Mutating a nanobody against an ArnR1-like winged helix-turn-helix protein

The target is an ArnR1-like winged helix-turn-helix domain-containing protein from Nitrososphaerota: MPLNAAGWSNRGWLEIIEFILLMCENGARKTHVMYRCNLNSKQINQYLEFLLDSGMLEMIQERPSSKRYIYKTTDLGKKFIAHYKQLASLFTKAPPPSLT

The starting nanobody, numbered sequentially along its chain, is: QVQLAESGGGLVQAGGSLRLSCAASGRTSRLVQMGWFRQAPGKERDFVAGIDVISGSTYYADSVKGRFTITRDNYKNTLYLQMDSLKPEDTAVYYCKGVLRRRGSGSVYDVWGQGTLVTVSS

Predicted starting complex, target first:
Amino acid sequence: MPLNAAGWSNRGWLEIIEFILLMCENGARKTHVMYRCNLNSKQINQYLEFLLDSGMLEMIQERPSSKRYIYKTTDLGKKFIAHYKQLASLFTKAPPPSLT
Amino acid sequence: QVQLAESGGGLVQAGGSLRLSCAASGRTSRLVQMGWFRQAPGKERDFVAGIDVISGSTYYADSVKGRFTITRDNYKNTLYLQMDSLKPEDTAVYYCKGVLRRRGSGSVYDVWGQGTLVTVSS
């Protein structure tokens, strides 16, 4: 089945956020997130900035005494994942046939 | 554009206690970590304790575990170090460190306070 531009343009920002938060649950480097999301550097910086500002991500040291900081999902970010999954599950049921 | 100001240093006898404070001012919303370091005369600056700003996770050097407690008041943007059971080897200038994220890049940078002297006499 061919992918069309509507498929790409309909990837909602909440869907992208949930995916980023999932990848960062155990910590992730920016380059890993960028690669997995198929986002360019400008796009990923915008999402990461928003998630940091909202408190859904934090930056932590990769190892003790490391100069490298990585992104890790916070408890608030995990709440978002849980609520997003609940909301999405409402749409997994088949809609009724056209009644009207 | 974050400034850090330490206070609470002084002279105390071995076995005593002190509480250091570090007030953060300016654009503190980008702080990701804060901590305490110390430098004894003729030595390098050593890590003492740290705290992750959002999660509140704490870290301690082995030499201070069980004696020192790091806390942060998010409302006042103030970092504390409670130092109990002080020893002469704890004598040092204590520095507050903040780690901030740069806007739009994913990199971090450090800011330091001016330091506060702690002297523990035997």

All structures and binding effects described here are computed predictions, and none comes from a laboratory measurement.

The first mutant carries R103→S/S105→D/G106→T in CDR3. The original residues only graze the target: R103 at E49, S105 at K30 and N45, and G106 at M59 and Y71. Set against the starting sequence, this variant is predicted to be a stronger binder. S103 hydrogen-bonds to target E49, the backbone of D105 bonds to target K30, and T106 packs against target L52 and Y71 while hydrogen-bonding to the latter. These gains apparently outweigh losses such as the salt bridge from binder R101 to target E49, though no single mutation can take the credit. The mutant becomes the parent sequence.

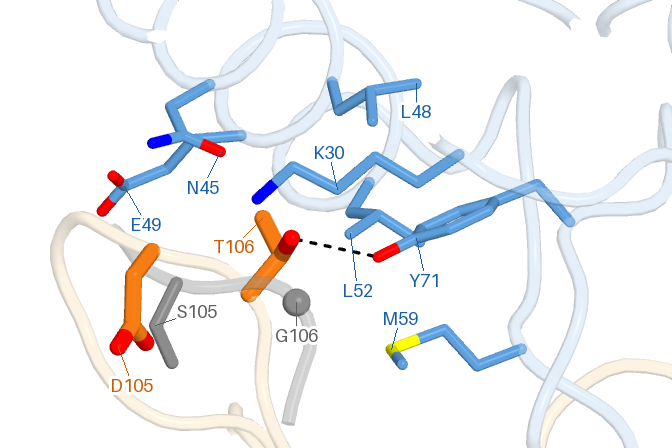
G106→T and S105→D are shown near target K30, L52 and Y71, with old side chains gray, new ones orange and target residues blue. Each close-up shows one of several predicted models, with close polar atoms joined by dashes; the text follows the consensus of the predictions, so the two can differ.

The next mutant is V32→I/I54→V/S57→N/R101→Y. In CDR1, V32 rests on target M59. In CDR2, I54 rests on target E58 and S57 has no lasting contact. R101 lies across target L52 and M59 and pairs with D53. The sequence containing these mutations is modelled to bind more tightly. I32 additionally reaches target Y69, while V54 and N57 behave like their predecessors. Y101 keeps the packing and hydrogen-bonds to the side chain and backbone of target D53, which also gains a salt bridge from binder R30. Better coverage of the hydrophobic surface may be the reason. All four mutations pass into the parent sequence.

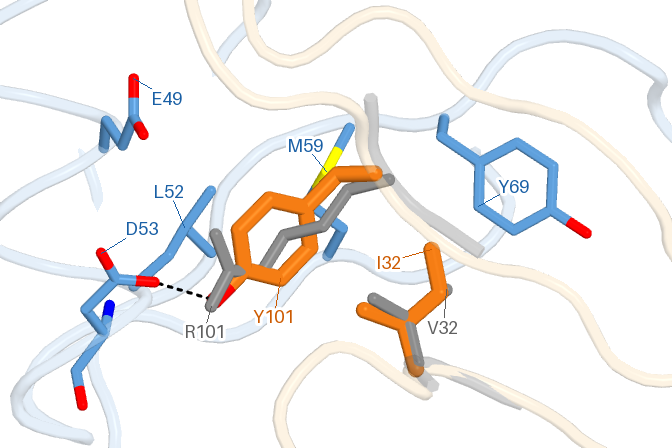
R101→Y and V32→I are shown with target L52, D53, M59 and Y69.

Y101→S replaces the CDR3 ring that covers target L52 and M59 and bonds to D53. The prediction flags it as probably far looser than the parent sequence. Serine scarcely reaches target M59, and binder T106 loses its packing on target L48. A hydroxyl on so short a side chain seems no substitute for bulk over this patch, so Y101 stays.

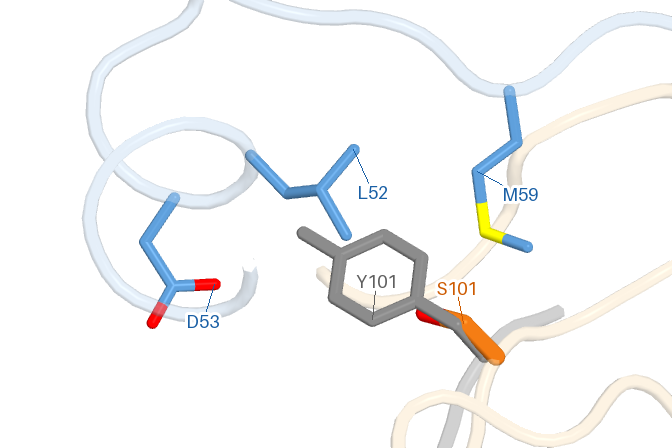
Y101→S is shown with target L52, D53 and M59.

I32→V/N57→S/Y101→R/T106→G restores four starting residues. In the parent sequence, I32 touches target M59 and Y69, N57 is free, and Y101 covers target L52 and M59. T106 sits against L48, E49 and L52 of a target helix and bonds to Y71. The combination renders the binder much less potent in the prediction. R101 forms salt bridges with target E49 and D53, but V32 no longer reaches target Y69, and G106 offers only a backbone bond to target Y71. Binder R30 also loses target D53, and binder S103 loses target E49. The new charge pairs apparently cannot make up the difference, and the mutant is dropped.

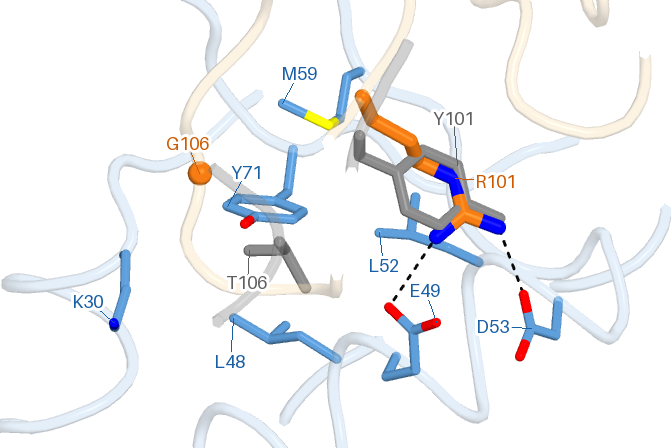
Y101→R and T106→G are shown with target L48, E49, L52, D53 and Y71.

V54→G/S55→K/Y101→R/G104→E alters CDR2 and CDR3. V54 packs on target E58, S55 brushes it, Y101 contacts target L52, D53 and M59, and the backbone of G104 bonds to target E49. It seems from the model that this variant binds far less strongly than the parent sequence. G54 loses contact, K55 only skims target E58 and D75, and R101 pairs with target E49 but not D53. E104 gives up the backbone bond, perhaps because an acid is unwelcome beside that glutamate. The blame cannot be apportioned, and none of these mutations is kept.

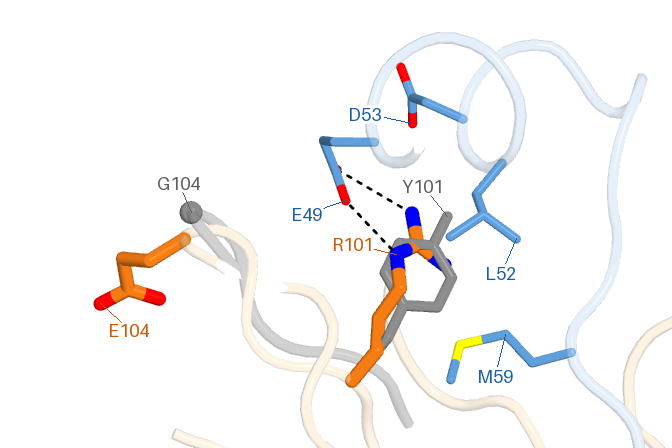
Y101→R and G104→E are shown with target E49, L52, D53 and M59.

In D52→N/S103→D/D105→S/T106→V, the CDR2 residue D52 starts out just touching target I60. S103 bonds to target E49, the D105 backbone to target K30, and T106 to target Y71 while packing on the helix. Against the parent sequence, this variant is a weaker binder by prediction. N52 remains marginal and S105 keeps the backbone bond, but D103 puts a negative charge next to target E49. V106, lacking a hydroxyl, loses target Y71 and packs on N45 and E49 instead. Repulsion and the displaced packing are both plausible causes, and the parent sequence stands.

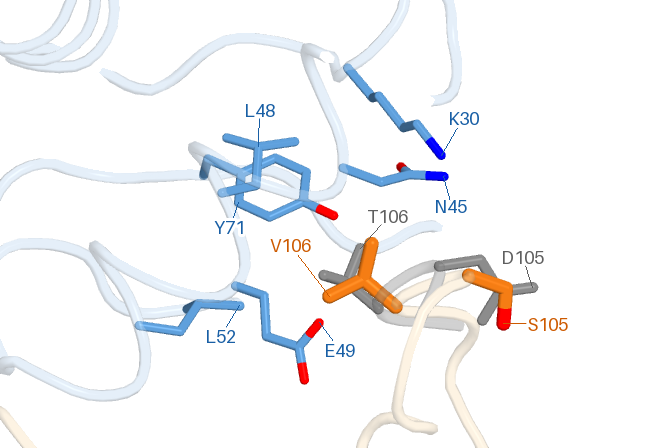
T106→V and D105→S are shown with target K30, N45, E49 and Y71.

V54→F/S55→A/D105→Y changes the two CDR2 residues beside target E58 and the CDR3 residue whose backbone holds target K30. The sequence containing them is expected to bind much more loosely and is discarded. No reliable bound arrangement emerges, so crowding by the new rings is only a guess.

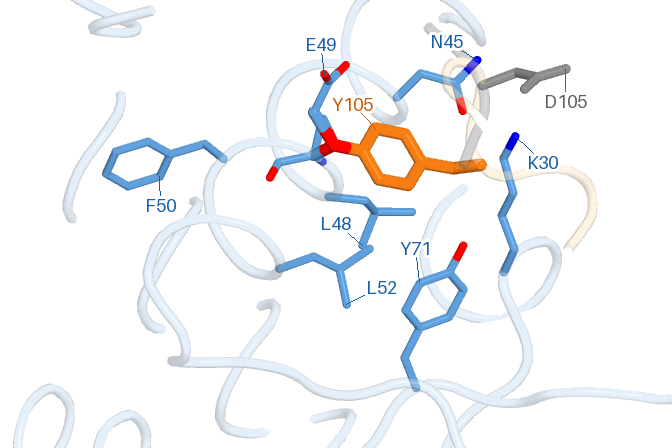
D105→Y is shown with target K30, N45 and E49.

I32→V/Q33→E/V54→N/T106→G involves all three CDRs. I32 packs on target M59 and Y69, Q33 hydrogen-bonds to target Q61 and Y69, V54 meets target E58, and T106 lies against the helix. This mutant is flagged as probably far looser in the prediction and is set aside. Its position on the target is too uncertain to read contacts from, although it does remove nonpolar surface from several interface positions at once.

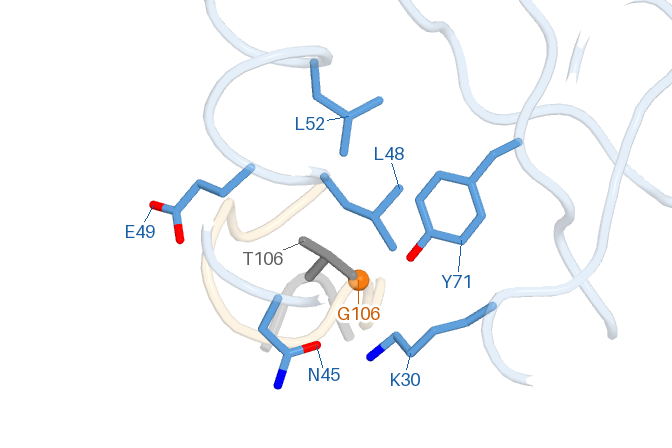
T106→G is shown with target L48, E49, L52 and Y71, with the variant laid onto the parent sequence's pose.

D52→Y/D105→H/T106→Y places rings where D52 grazes target I60, D105 bonds to target K30, and T106 contacts the helix and target Y71. These mutations render the binder less potent in the model. Y52 packs on target I60 and bonds to the backbone of target Q61. However, H105 makes no stable contact, and Y106 trades target L48, L52 and Y71 for packing on N45 and a bond to E49. Binder G104 also loses its bond to target E49. Disturbance of CDR3 may outweigh the new contacts, and the parent sequence is unchanged.

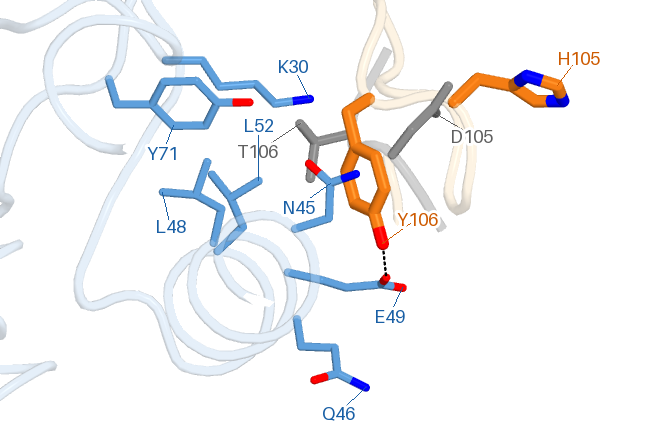
T106→Y and D105→H are shown with target K30, N45, E49, L52 and Y71.

S55→R lengthens a CDR2 residue that lightly touches target E58. The computed result suggests that this variant binds far less strongly than the parent sequence. Yet R55 forms a salt bridge with target E58 and packs on it and on I60. The contacts do not explain the outcome, a reminder that an attractive charge pair guarantees nothing. S55 is retained.

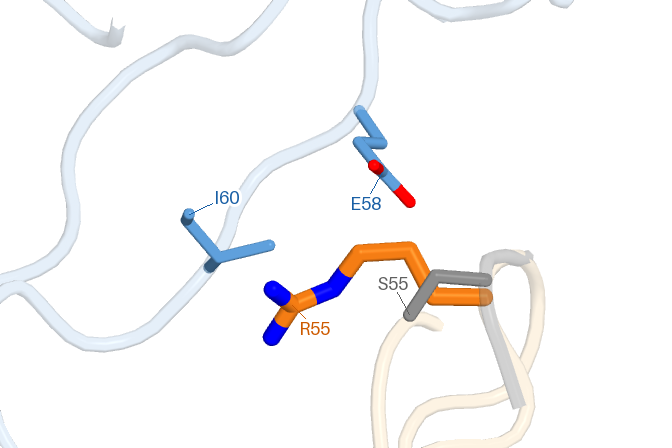
S55→R is shown with target E58 and I60.

T106→G alone removes the side chain that packs on target L48, E49 and L52 and bonds to Y71. Set against the parent sequence, it is predicted to be a much weaker binder. Glycine only brushes target N45, M59 and Y71, and a new backbone bond from binder G104 to target N45 does not compensate. Threonine stays, probably suiting this spot because it offers both a methyl group and a hydroxyl in little space.

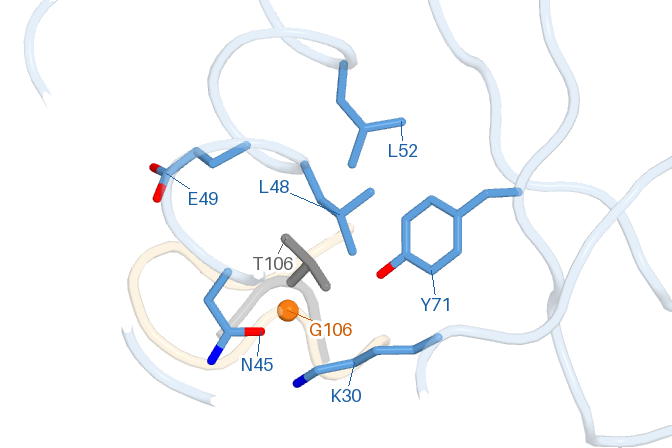
T106→G is shown with target L48, E49, L52 and Y71.

D52→Y alone changes the CDR2 aspartate that hardly reaches target I60. The sequence containing it is computed to bind more tightly. The ring packs on target I60, and the tyrosine hydrogen-bonds to the backbone of target Q61. It likely fills unused space along this strand, while also removing a negative charge from the vicinity of target E58. This suggests that the CDR3 mutations were the burden in D52→Y/D105→H/T106→Y. Y52 joins the parent sequence.

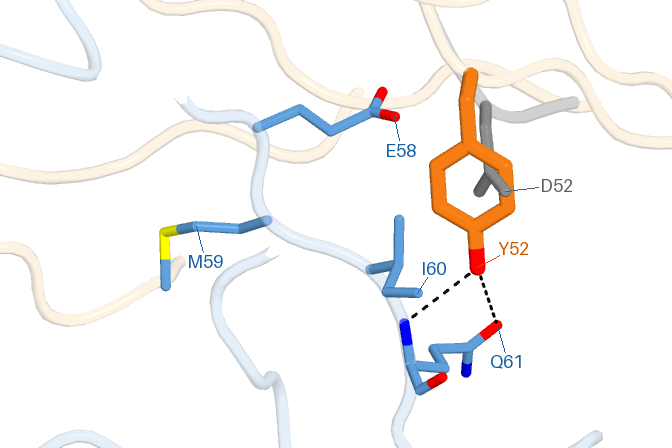
D52→Y is shown with target E58, I60 and Q61.

Y52→L puts an aliphatic side chain in place of the tyrosine contacting target I60 and Q61. The model flags it as probably far looser than the parent sequence. Leucine still packs on target I60 but cannot make the side-chain hydrogen bond, and binder Q33 loses its hold on target Q61 and Y69. The tyrosine may therefore also help position Q33, and it is kept.

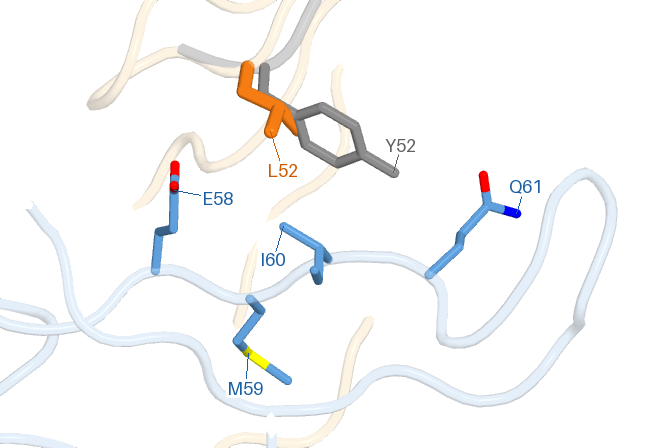
Y52→L is shown with target I60 and Q61.

Y59→Q changes a binder CDR2 residue in faint contact with target Q61. It renders the binder neither more nor less potent in the prediction. Q59 has no persistent contact, so the position appears peripheral. The parent sequence keeps Y59.

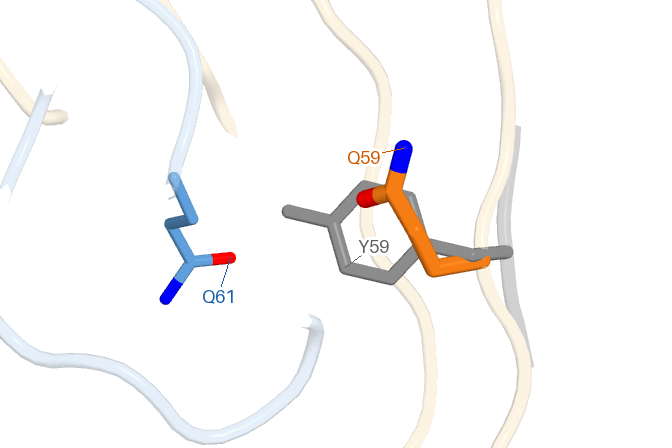
Y59→Q is shown with target Q61.

Y101→F removes the hydroxyl from the ring that covers target L52 and M59 and bonds to D53. It seems from the model that this variant binds about as strongly as the parent sequence. F101 keeps the packing without the hydrogen bonds. Taken with the serine result, this suggests that the ring matters much more than the hydroxyl. With no gain, Y101 remains.

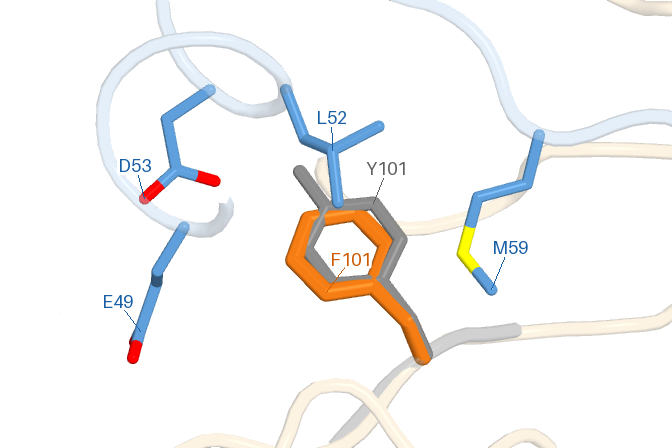
Y101→F is shown with target L52, D53 and M59.

R30→H/Y52→F/V54→P/V108→I spans the interface. R30 forms salt bridges with target E49 and D53, Y52 contacts target I60 and Q61, V54 packs on target E58 and T74, and V108 in CDR3 packs on target M59 and Y69. Compared with the parent sequence, this variant is expected to be a far weaker binder and is not kept. The model finds no dependable placement for it, so lost charge, a lost hydroxyl and strain from proline remain untested explanations.

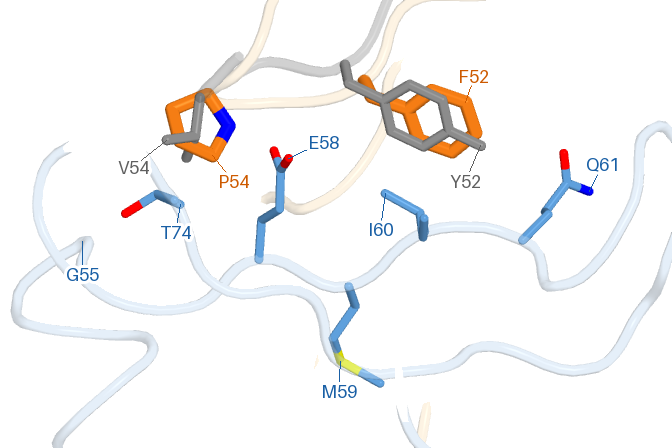
Y52→F and V54→P are shown with target E58, I60, Q61 and T74.

Y52→I puts a beta-branched side chain at the position that packs on target I60 and bonds to Q61. The sequence containing it is predicted to bind much more loosely. As with leucine, packing on target I60 survives while binder Q33 lets go of target Q61 and Y69. A new bond from binder T106 to target K30 does not rescue it. Hydrophobicity alone appears insufficient, and Y52 stays.

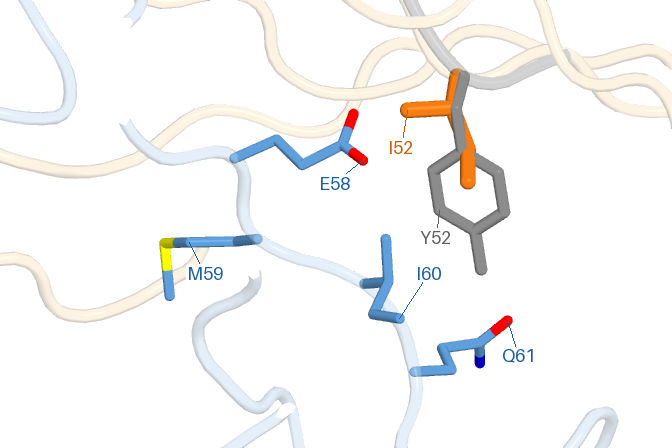
Y52→I is shown with target I60 and Q61.

Y52→H/Y59→E/V108→F changes the binder tyrosine on target I60 and Q61, the one grazing target Q61, and the valine on target M59 and Y69. The prediction flags this mutant as probably far looser, and it is dropped. Phenylalanine may be too large for the valine's place, but without a trustworthy complex the cause is unresolved.

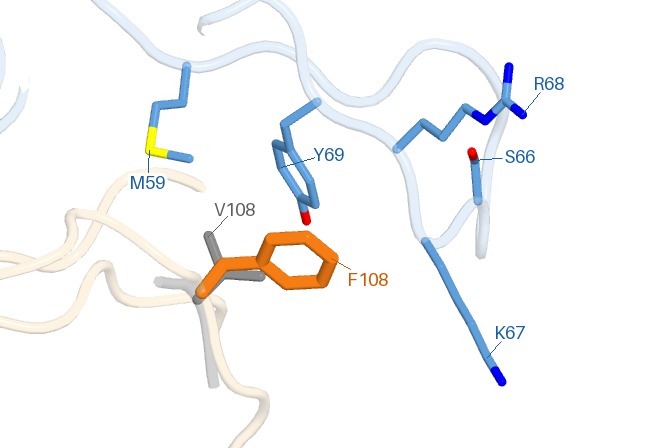
V108→F is shown with target M59 and Y69.

The best design overall carries V32→I/D52→Y/I54→V/S57→N/R101→Y/R103→S/S105→D/G106→T. Its interface is confidently modelled, and it is predicted to bind far better than the starting nanobody.

Its sequence is: QVQLAESGGGLVQAGGSLRLSCAASGRTSRLIQMGWFRQAPGKERDFVAGIYVVSGNTYYADSVKGRFTITRDNYKNTLYLQMDSLKPEDTAVYYCKGVLYRSGDTSVYDVWGQGTLVTVSS

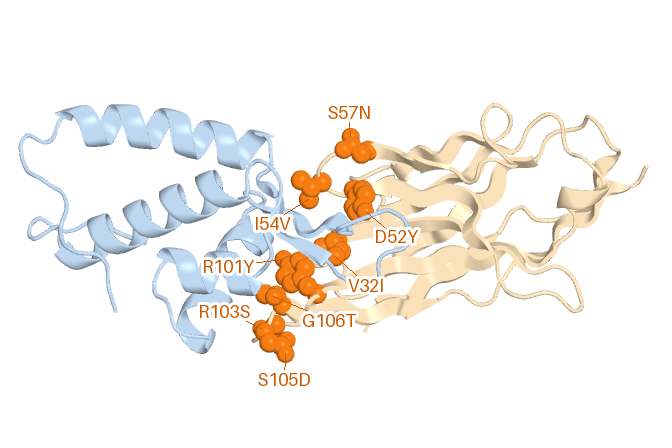
The final complex is shown with the target pale blue, the binder pale orange and side chains that differ from the start as orange spheres.

The predictions favor a binder that covers the nonpolar surface running from the target's helix onto its strands. Single mutations give the clearest support to three binder positions. Position 101 wants an aromatic ring over target L52 and M59, with the hydroxyl optional. Position 106 favors threonine, which packs on the helix and bonds to target Y71. Position 52 favors tyrosine, which lies on target I60 and reaches the backbone of Q61.

The supporting contacts are less directly tested. Binder I32, V99 and V108 supply aliphatic packing around target M59 and Y69, and binder Q33 bonds to target Q61 and Y69. Binder V54 and S55 meet target E58, binder R30 pairs with target E49 and D53, and binder residues 103 to 105 hydrogen-bond to target E49 and K30. The predictions disfavor serine at 101, glycine at 106, leucine or isoleucine at 52, and arginine at 55 despite its salt bridge. On evidence from combined mutations only, they also argue against acids at 103 or 104 near target E49 and bulky rings at 105 or 106.